Mutations in a minibinder against a bacterial DUF1257 domain-containing protein

Target, a DUF1257 domain-containing protein: MSHFTSIKTQIVEKEYLKQALTHLGYSYQEGNVQIRGYAGNRTSVEIKVVTNNPSYDIGFYKVGNAYEIVADWWGIDDIQQEQFLQQLNQRYAYNAARAKLEAQGFSLVSEEVQEGERIHLVLRRIV

Starting binder: MKKILRFKEGKKMIIELIKDKKTKTATLKIILEPPKSSLIFTLEGKEKDIEETKEEVEKGELAEIFALLLALSLSEEN

In silico complex, binder last:
Amino acid sequence: MSHFTSIKTQIVEKEYLKQALTHLGYSYQEGNVQIRGYAGNRTSVEIKVVTNNPSYDIGFYKVGNAYEIVADWWGIDDIQQEQFLQQLNQRYAYNAARAKLEAQGFSLVSEEVQEGERIHLVLRRIV
Amino acid sequence: MKKILRFKEGKKMIIELIKDKKTKTATLKIILEPPKSSLIFTLEGKEKDIEETKEEVEKGELAEIFALLLALSLSEEN
């Protein structure tokens, strides 16, 4: 019985997704790879994220212009689905916004993680 | 100067502009308020550049990315 589920996201840019995964401390493989699930089931994805359970992986693949997350969450105890999405979305959005601001001429001055997981960025445009 | 842009699910973007007439500089603070966490951008520079950036965040090239940031923020709506 397949337990793979697919979760839609608004993640479009692969480079910002990869940066987010790296920042969160995840190892990933890119290309035409397979993720593992219940009873040795496999499905093909574009990006594979390993978990602490050696028989279960998290995958990303594009549907249209956005990524979907595919995993058999039953076997993944070290990563909670909702928390993973929260952290991933936050870092992705941060990476995307920072890249756009830097294209406008801003440079990062400081980045601080404050109480309550608030992230405060200071950027300065010096001409 | 403070402006609040409201979105679905109780999400909002607060845009504050503070000008320093002596130095002809300004600071634009953009606060994204989801229920449990926030992203705060403090953008500093010359007044003209910061006013331009404010317009870009409100309705220009940056508007879509900040709207995306807010849409991707955690929501506790059930």

All structures and outcomes here are computed predictions, not laboratory measurements.

1. The first mutation is A71->L. Between this variant and the starting design, neither is predicted to be the better binder. Position 71 lies in a binder loop, where neither alanine nor leucine keeps a steady contact with the target, so the extra hydrophobic surface probably goes unused. A71 stays.

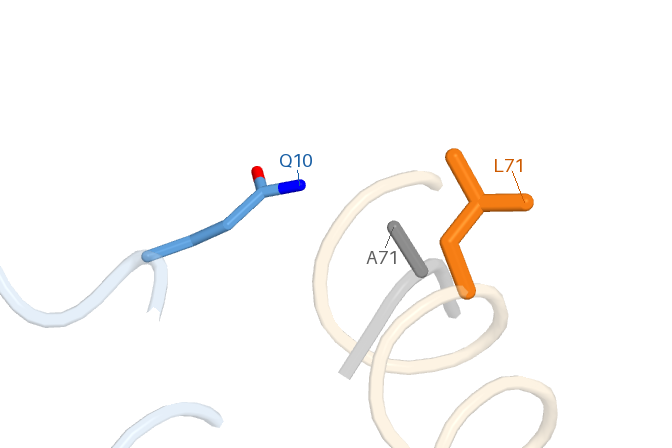
A71->L near target Q10, with the old side chain gray, the new one orange and the target residue blue. Dashes in these pictures mark polar contacts in a single prediction; only those that persist from model to model count as bonds in the text.

2. With L69->G, the modelled interaction is reinforced. Leucine in binder helix 2 rests against target A93, which glycine only grazes. Elsewhere, binder S37 gains hydrogen bonds to target Q90 and E117, while binder L62 leaves target Q104. Removing the side chain may let the binder settle more comfortably against the target helix. G69 is carried forward.

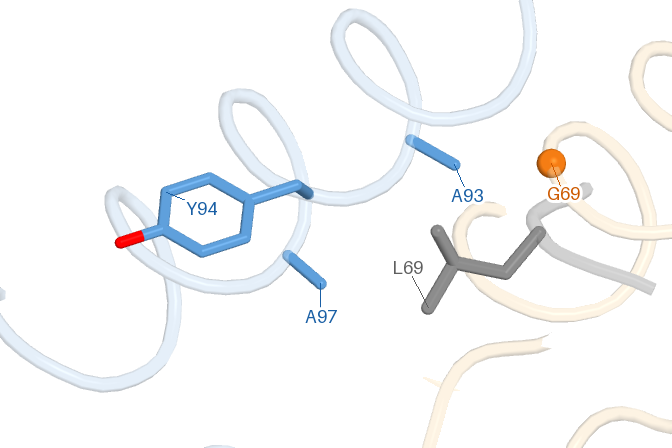
L69->G with target A93, Y94 and A97.

3. For E44->D, the predicted effect on binding is negligible. In binder strand 4, either residue makes backbone hydrogen bonds with target L123 and R125 and a salt bridge with R124. The shorter aspartate gives up packing against R124, suggesting that this contact is dispensable while charge and strand pairing remain. E44 stays.

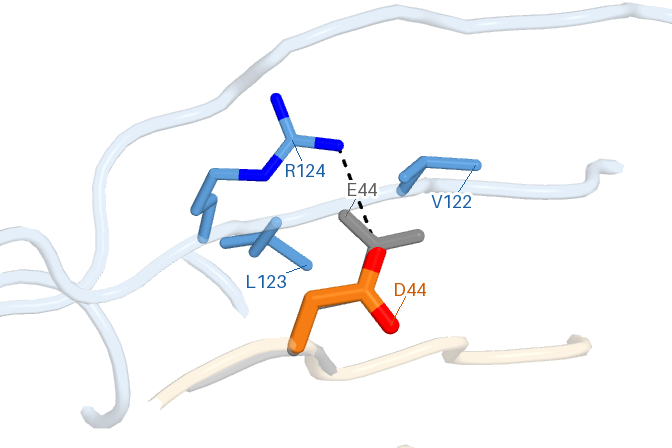
E44->D with target V122, L123 and R124.

4. The F41->V mutation reduces predicted affinity. From binder strand 4, phenylalanine reaches target A97 and L101 in a helix and L121 in a strand. Valine only skims target L101, L121 and L123, and binder S37 loses its hydrogen bonds. Although valine suits strands, it appears too short to fill this hydrophobic space. F41 is retained.

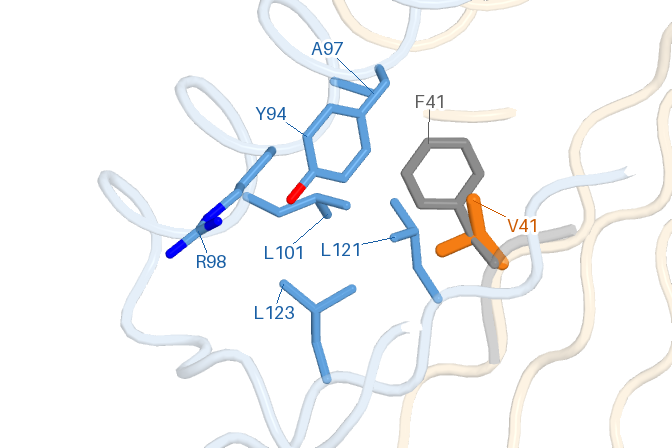
F41->V with target A97, L101, L121 and L123.

5. Introduced into the binder, L43->R severely compromises the expected affinity. This strand 4 leucine nestles among target L101, F106 and L123. With arginine, the binder cannot be placed reliably, so its new contacts are unknown. Burying a charge among nonpolar side chains is costly and is the likely cause. L43 stays.

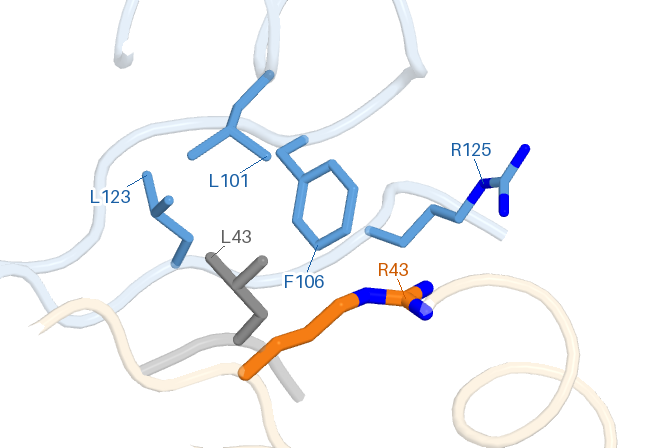
L43->R with target L101, F106, L123 and R125.

6. Between the variant carrying L39->Y and L72->T and the best design so far, the prediction favors neither. In binder strand 4, tyrosine keeps leucine's contacts with target Q90, Y94 and I119 but loses A93. In the binder loop, threonine trades target Q10, I11, N89 and Y92 for E82. The mutations could each be harmless or could offset each other. Neither is kept.

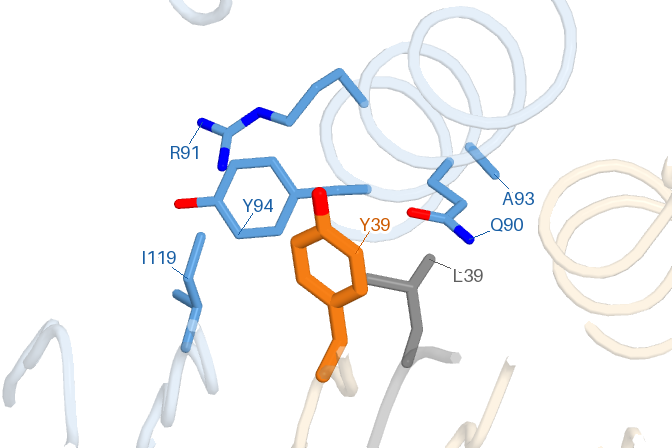
L39->Y with target Q90, A93, Y94 and I119.

7. With L43->W, the modelled interaction is badly undermined. Tryptophan still meets target F106 and L123 but loses L101. Binder S37 also loses its hydrogen bonds, and gains elsewhere, including a salt bridge from binder E56 to target R125, do not compensate. Hydrophobicity alone seems insufficient here: the broad, rigid ring probably fits poorly where leucine sits. L43 stays.

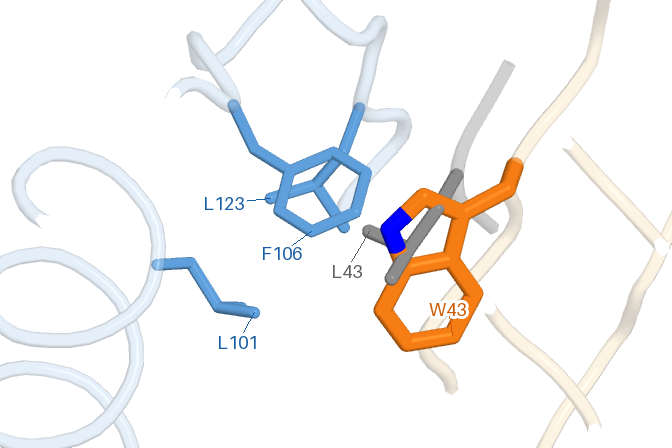
L43->W with target L101, F106 and L123.

8. For T53->S, the computed effect on binding is about nil. Threonine in binder helix 1 leans on target F106, whereas serine, lacking the methyl group, only brushes F106 and Q104. That small packing contact apparently contributes little. T53 is retained.

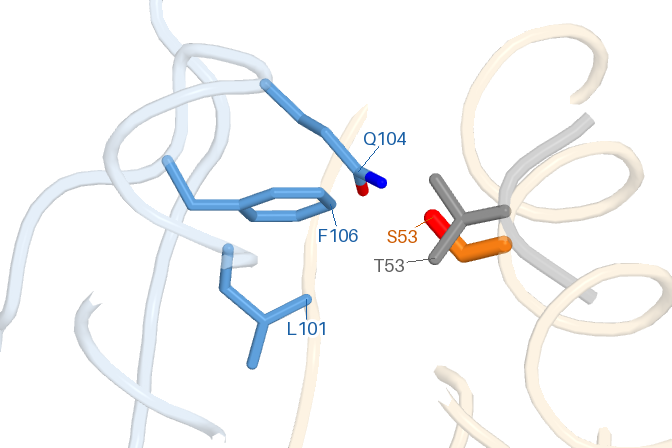
T53->S with target L101, Q104 and F106.

9. The G69->A mutation lowers predicted affinity. Both residues make only glancing contact with target A93, so the local contacts do not explain the result. Binder F66 gains target L101, while binder S37 loses target Q90 and E117. Since leucine also ranks below glycine, even a methyl group may alter how helix 2 sits. G69 stays.

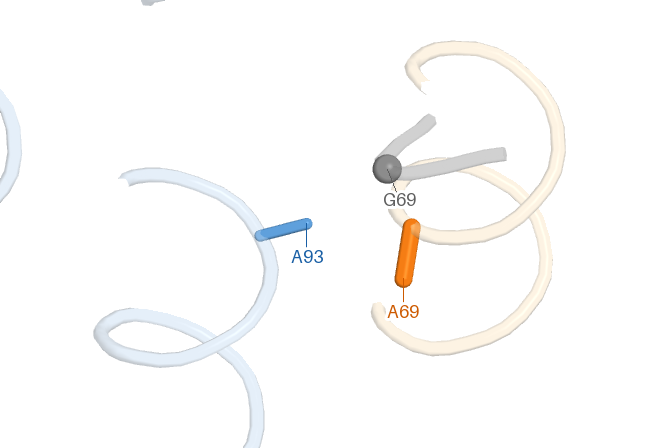
G69->A with target A93.

10. Placed in the binder loop, L72->V improves the expected affinity. Leucine lies against target Q10, I11, N89 and Y92, with a backbone hydrogen bond to N89; valine has only a backbone hydrogen bond to Q10. Elsewhere, binder S37 pairs with the backbone of target G116, and binder F41 and L62 reach target L123 and A97, respectively, although binder T53 and I65 lose some packing. The benefit may come from this wider adjustment. V72 is carried forward.

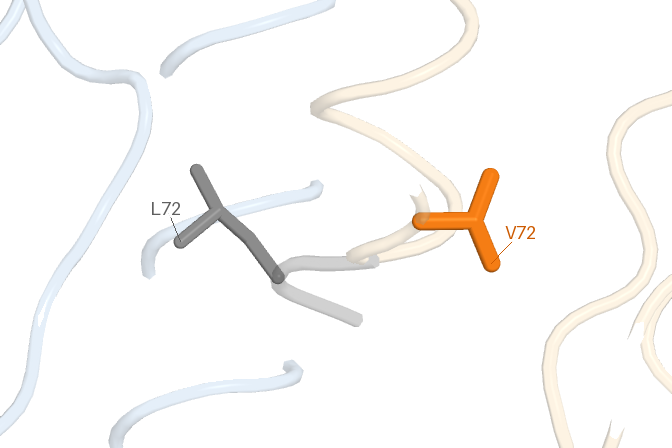
L72->V, with the previous binder laid onto the new pose and no target residue near enough to draw.

11. Of the L43->E variant and the best design so far, the latter is by far the better predicted binder. Glutamate leaves no trustworthy model of the complex to compare with leucine's packing on target L101, F106 and L123. Together with step 5, this suggests that the patch resists a charge of either sign. L43 stays.

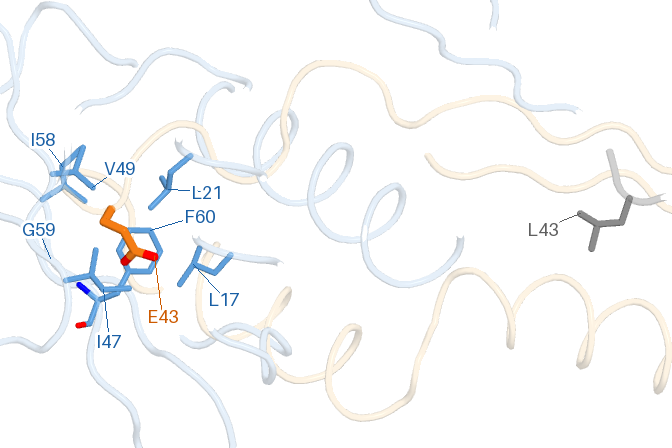
L43->E, with the variant laid onto the earlier design's pose and target L17, L21, I47, V49, I58 and F60 drawn.

12. With I40->H and L68->Y together, the modelled interaction is weakened. In binder strand 4, histidine preserves backbone pairing with target I119 and L121 and contact with H120, but loses R118. In binder helix 2, tyrosine keeps target Q10 and Y92 but loses I11 and N89. Either mutation could be responsible, and neither is kept.

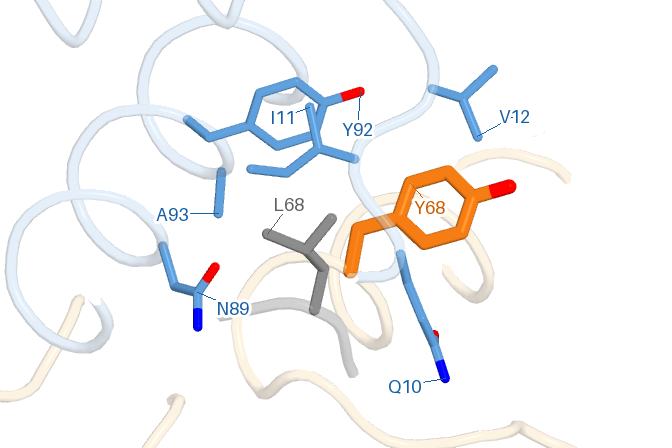
L68->Y with target Q10, I11, N89 and Y92.

13. For P34->S with L68->A, the predicted effect on binding is favorable. Position 34, in binder strand 3, has no lasting target contact before or after. Alanine 68 keeps target Q10 and Y92 and loses I11 and N89, just as tyrosine does, so these contacts do not explain the gain. Binder S38 adds backbone pairing with target E117, while binder S37 exchanges its hydrogen bonds for packing on E117. Removing proline may regularize the strand, or alanine may ease the helix's fit, but the effects cannot be separated. Both mutations are carried forward.

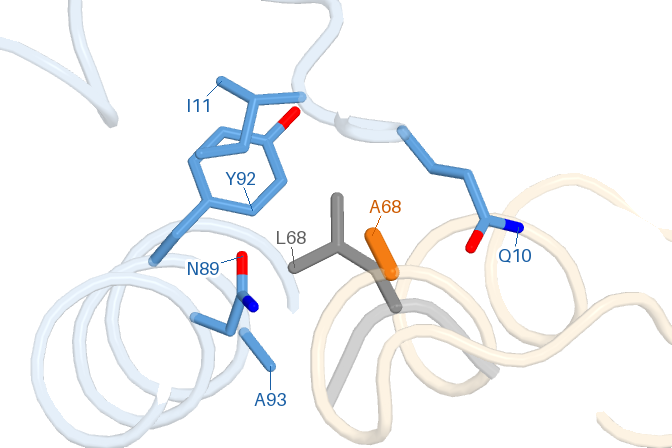
L68->A with target Q10, I11, N89 and Y92.

14. The I40->M mutation is neutral with respect to predicted affinity. Methionine, like isoleucine, lies against target H120 and pairs through its backbone with target I119 and L121. This binder position seems to accept either a branched or an unbranched hydrophobic side chain. I40 stays.

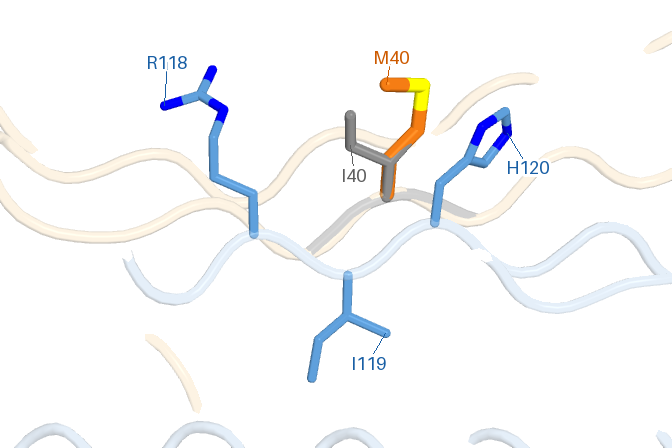
I40->M with target R118, I119 and H120.

15. Introduced into binder strand 4, S37->T leaves the expected affinity about the same. Serine touches target E117, and threonine keeps that contact while also reaching target Q90. An added contact need not improve a design. S37 is retained.

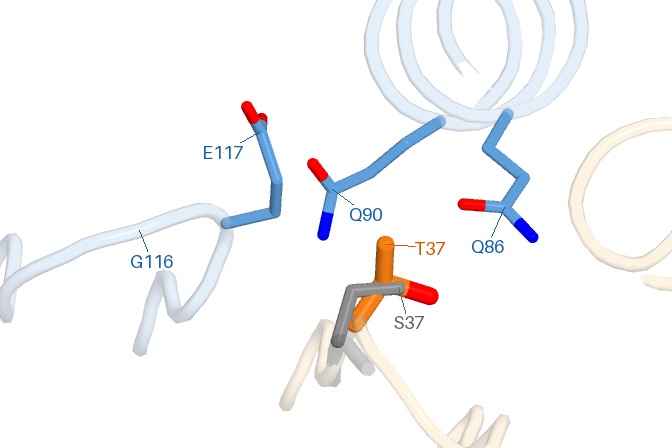
S37->T with target Q86, Q90, G116 and E117.

16. Between the L39->V variant and the best design so far, the prediction favors the latter. Leucine spans target Q90, A93 and Y94 in the helix and I119 in the strand. Valine reaches only Q90, and nearby binder F41 loses target L101 and L123. As at position 41, reach seems to matter, which also fits the tolerance of tyrosine in step 6. L39 stays.

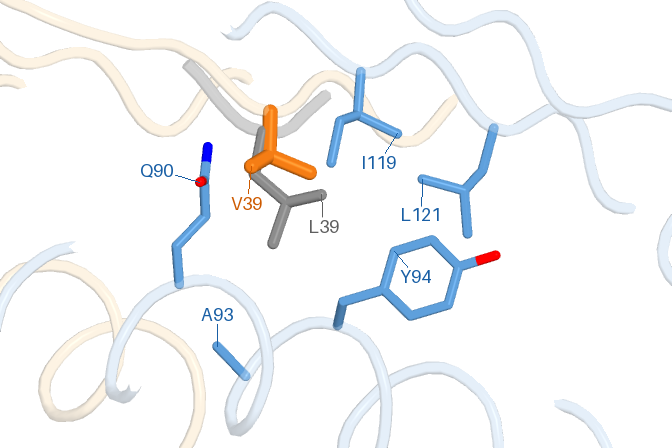
L39->V with target Q90, A93, Y94 and I119.

The best design overall carries P34->S, L68->A, L69->G and L72->V. Its interface is confidently modelled, and it is predicted to bind far better than the starting design.

Final binder: MKKILRFKEGKKMIIELIKDKKTKTATLKIILESPKSSLIFTLEGKEKDIEETKEEVEKGELAEIFAAGLAVSLSEEN

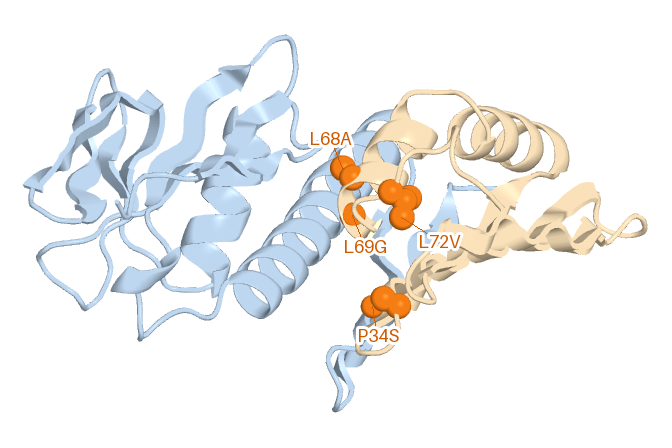
The final complex, with the target pale blue, the binder pale orange and side chains that differ from the start as orange spheres.

The predictions favor a binder that extends the target's sheet, with binder S38, I40, T42 and E44 pairing through their backbones along target E117 to R125. The intervening binder side chains supply the hydrophobic fit: position 39 needs leucine's reach, position 41 prefers phenylalanine to valine, and position 43 strongly prefers leucine against target L101, F106 and L123. Conservative changes are tolerated at binder positions 37, 40, 44 and 53, with either acidic residue at 44 meeting target R124.

Binder helix 2 covers the target helix through L62, I65 and F66. Beyond these, the predictions favor smaller side chains: glycine at 69, valine at 72 and possibly alanine at 68, which is tested only alongside S34. They disfavor shortening 39 or 41 to valine, adding a side chain at 69 and, most strongly, placing a charge or tryptophan at 43.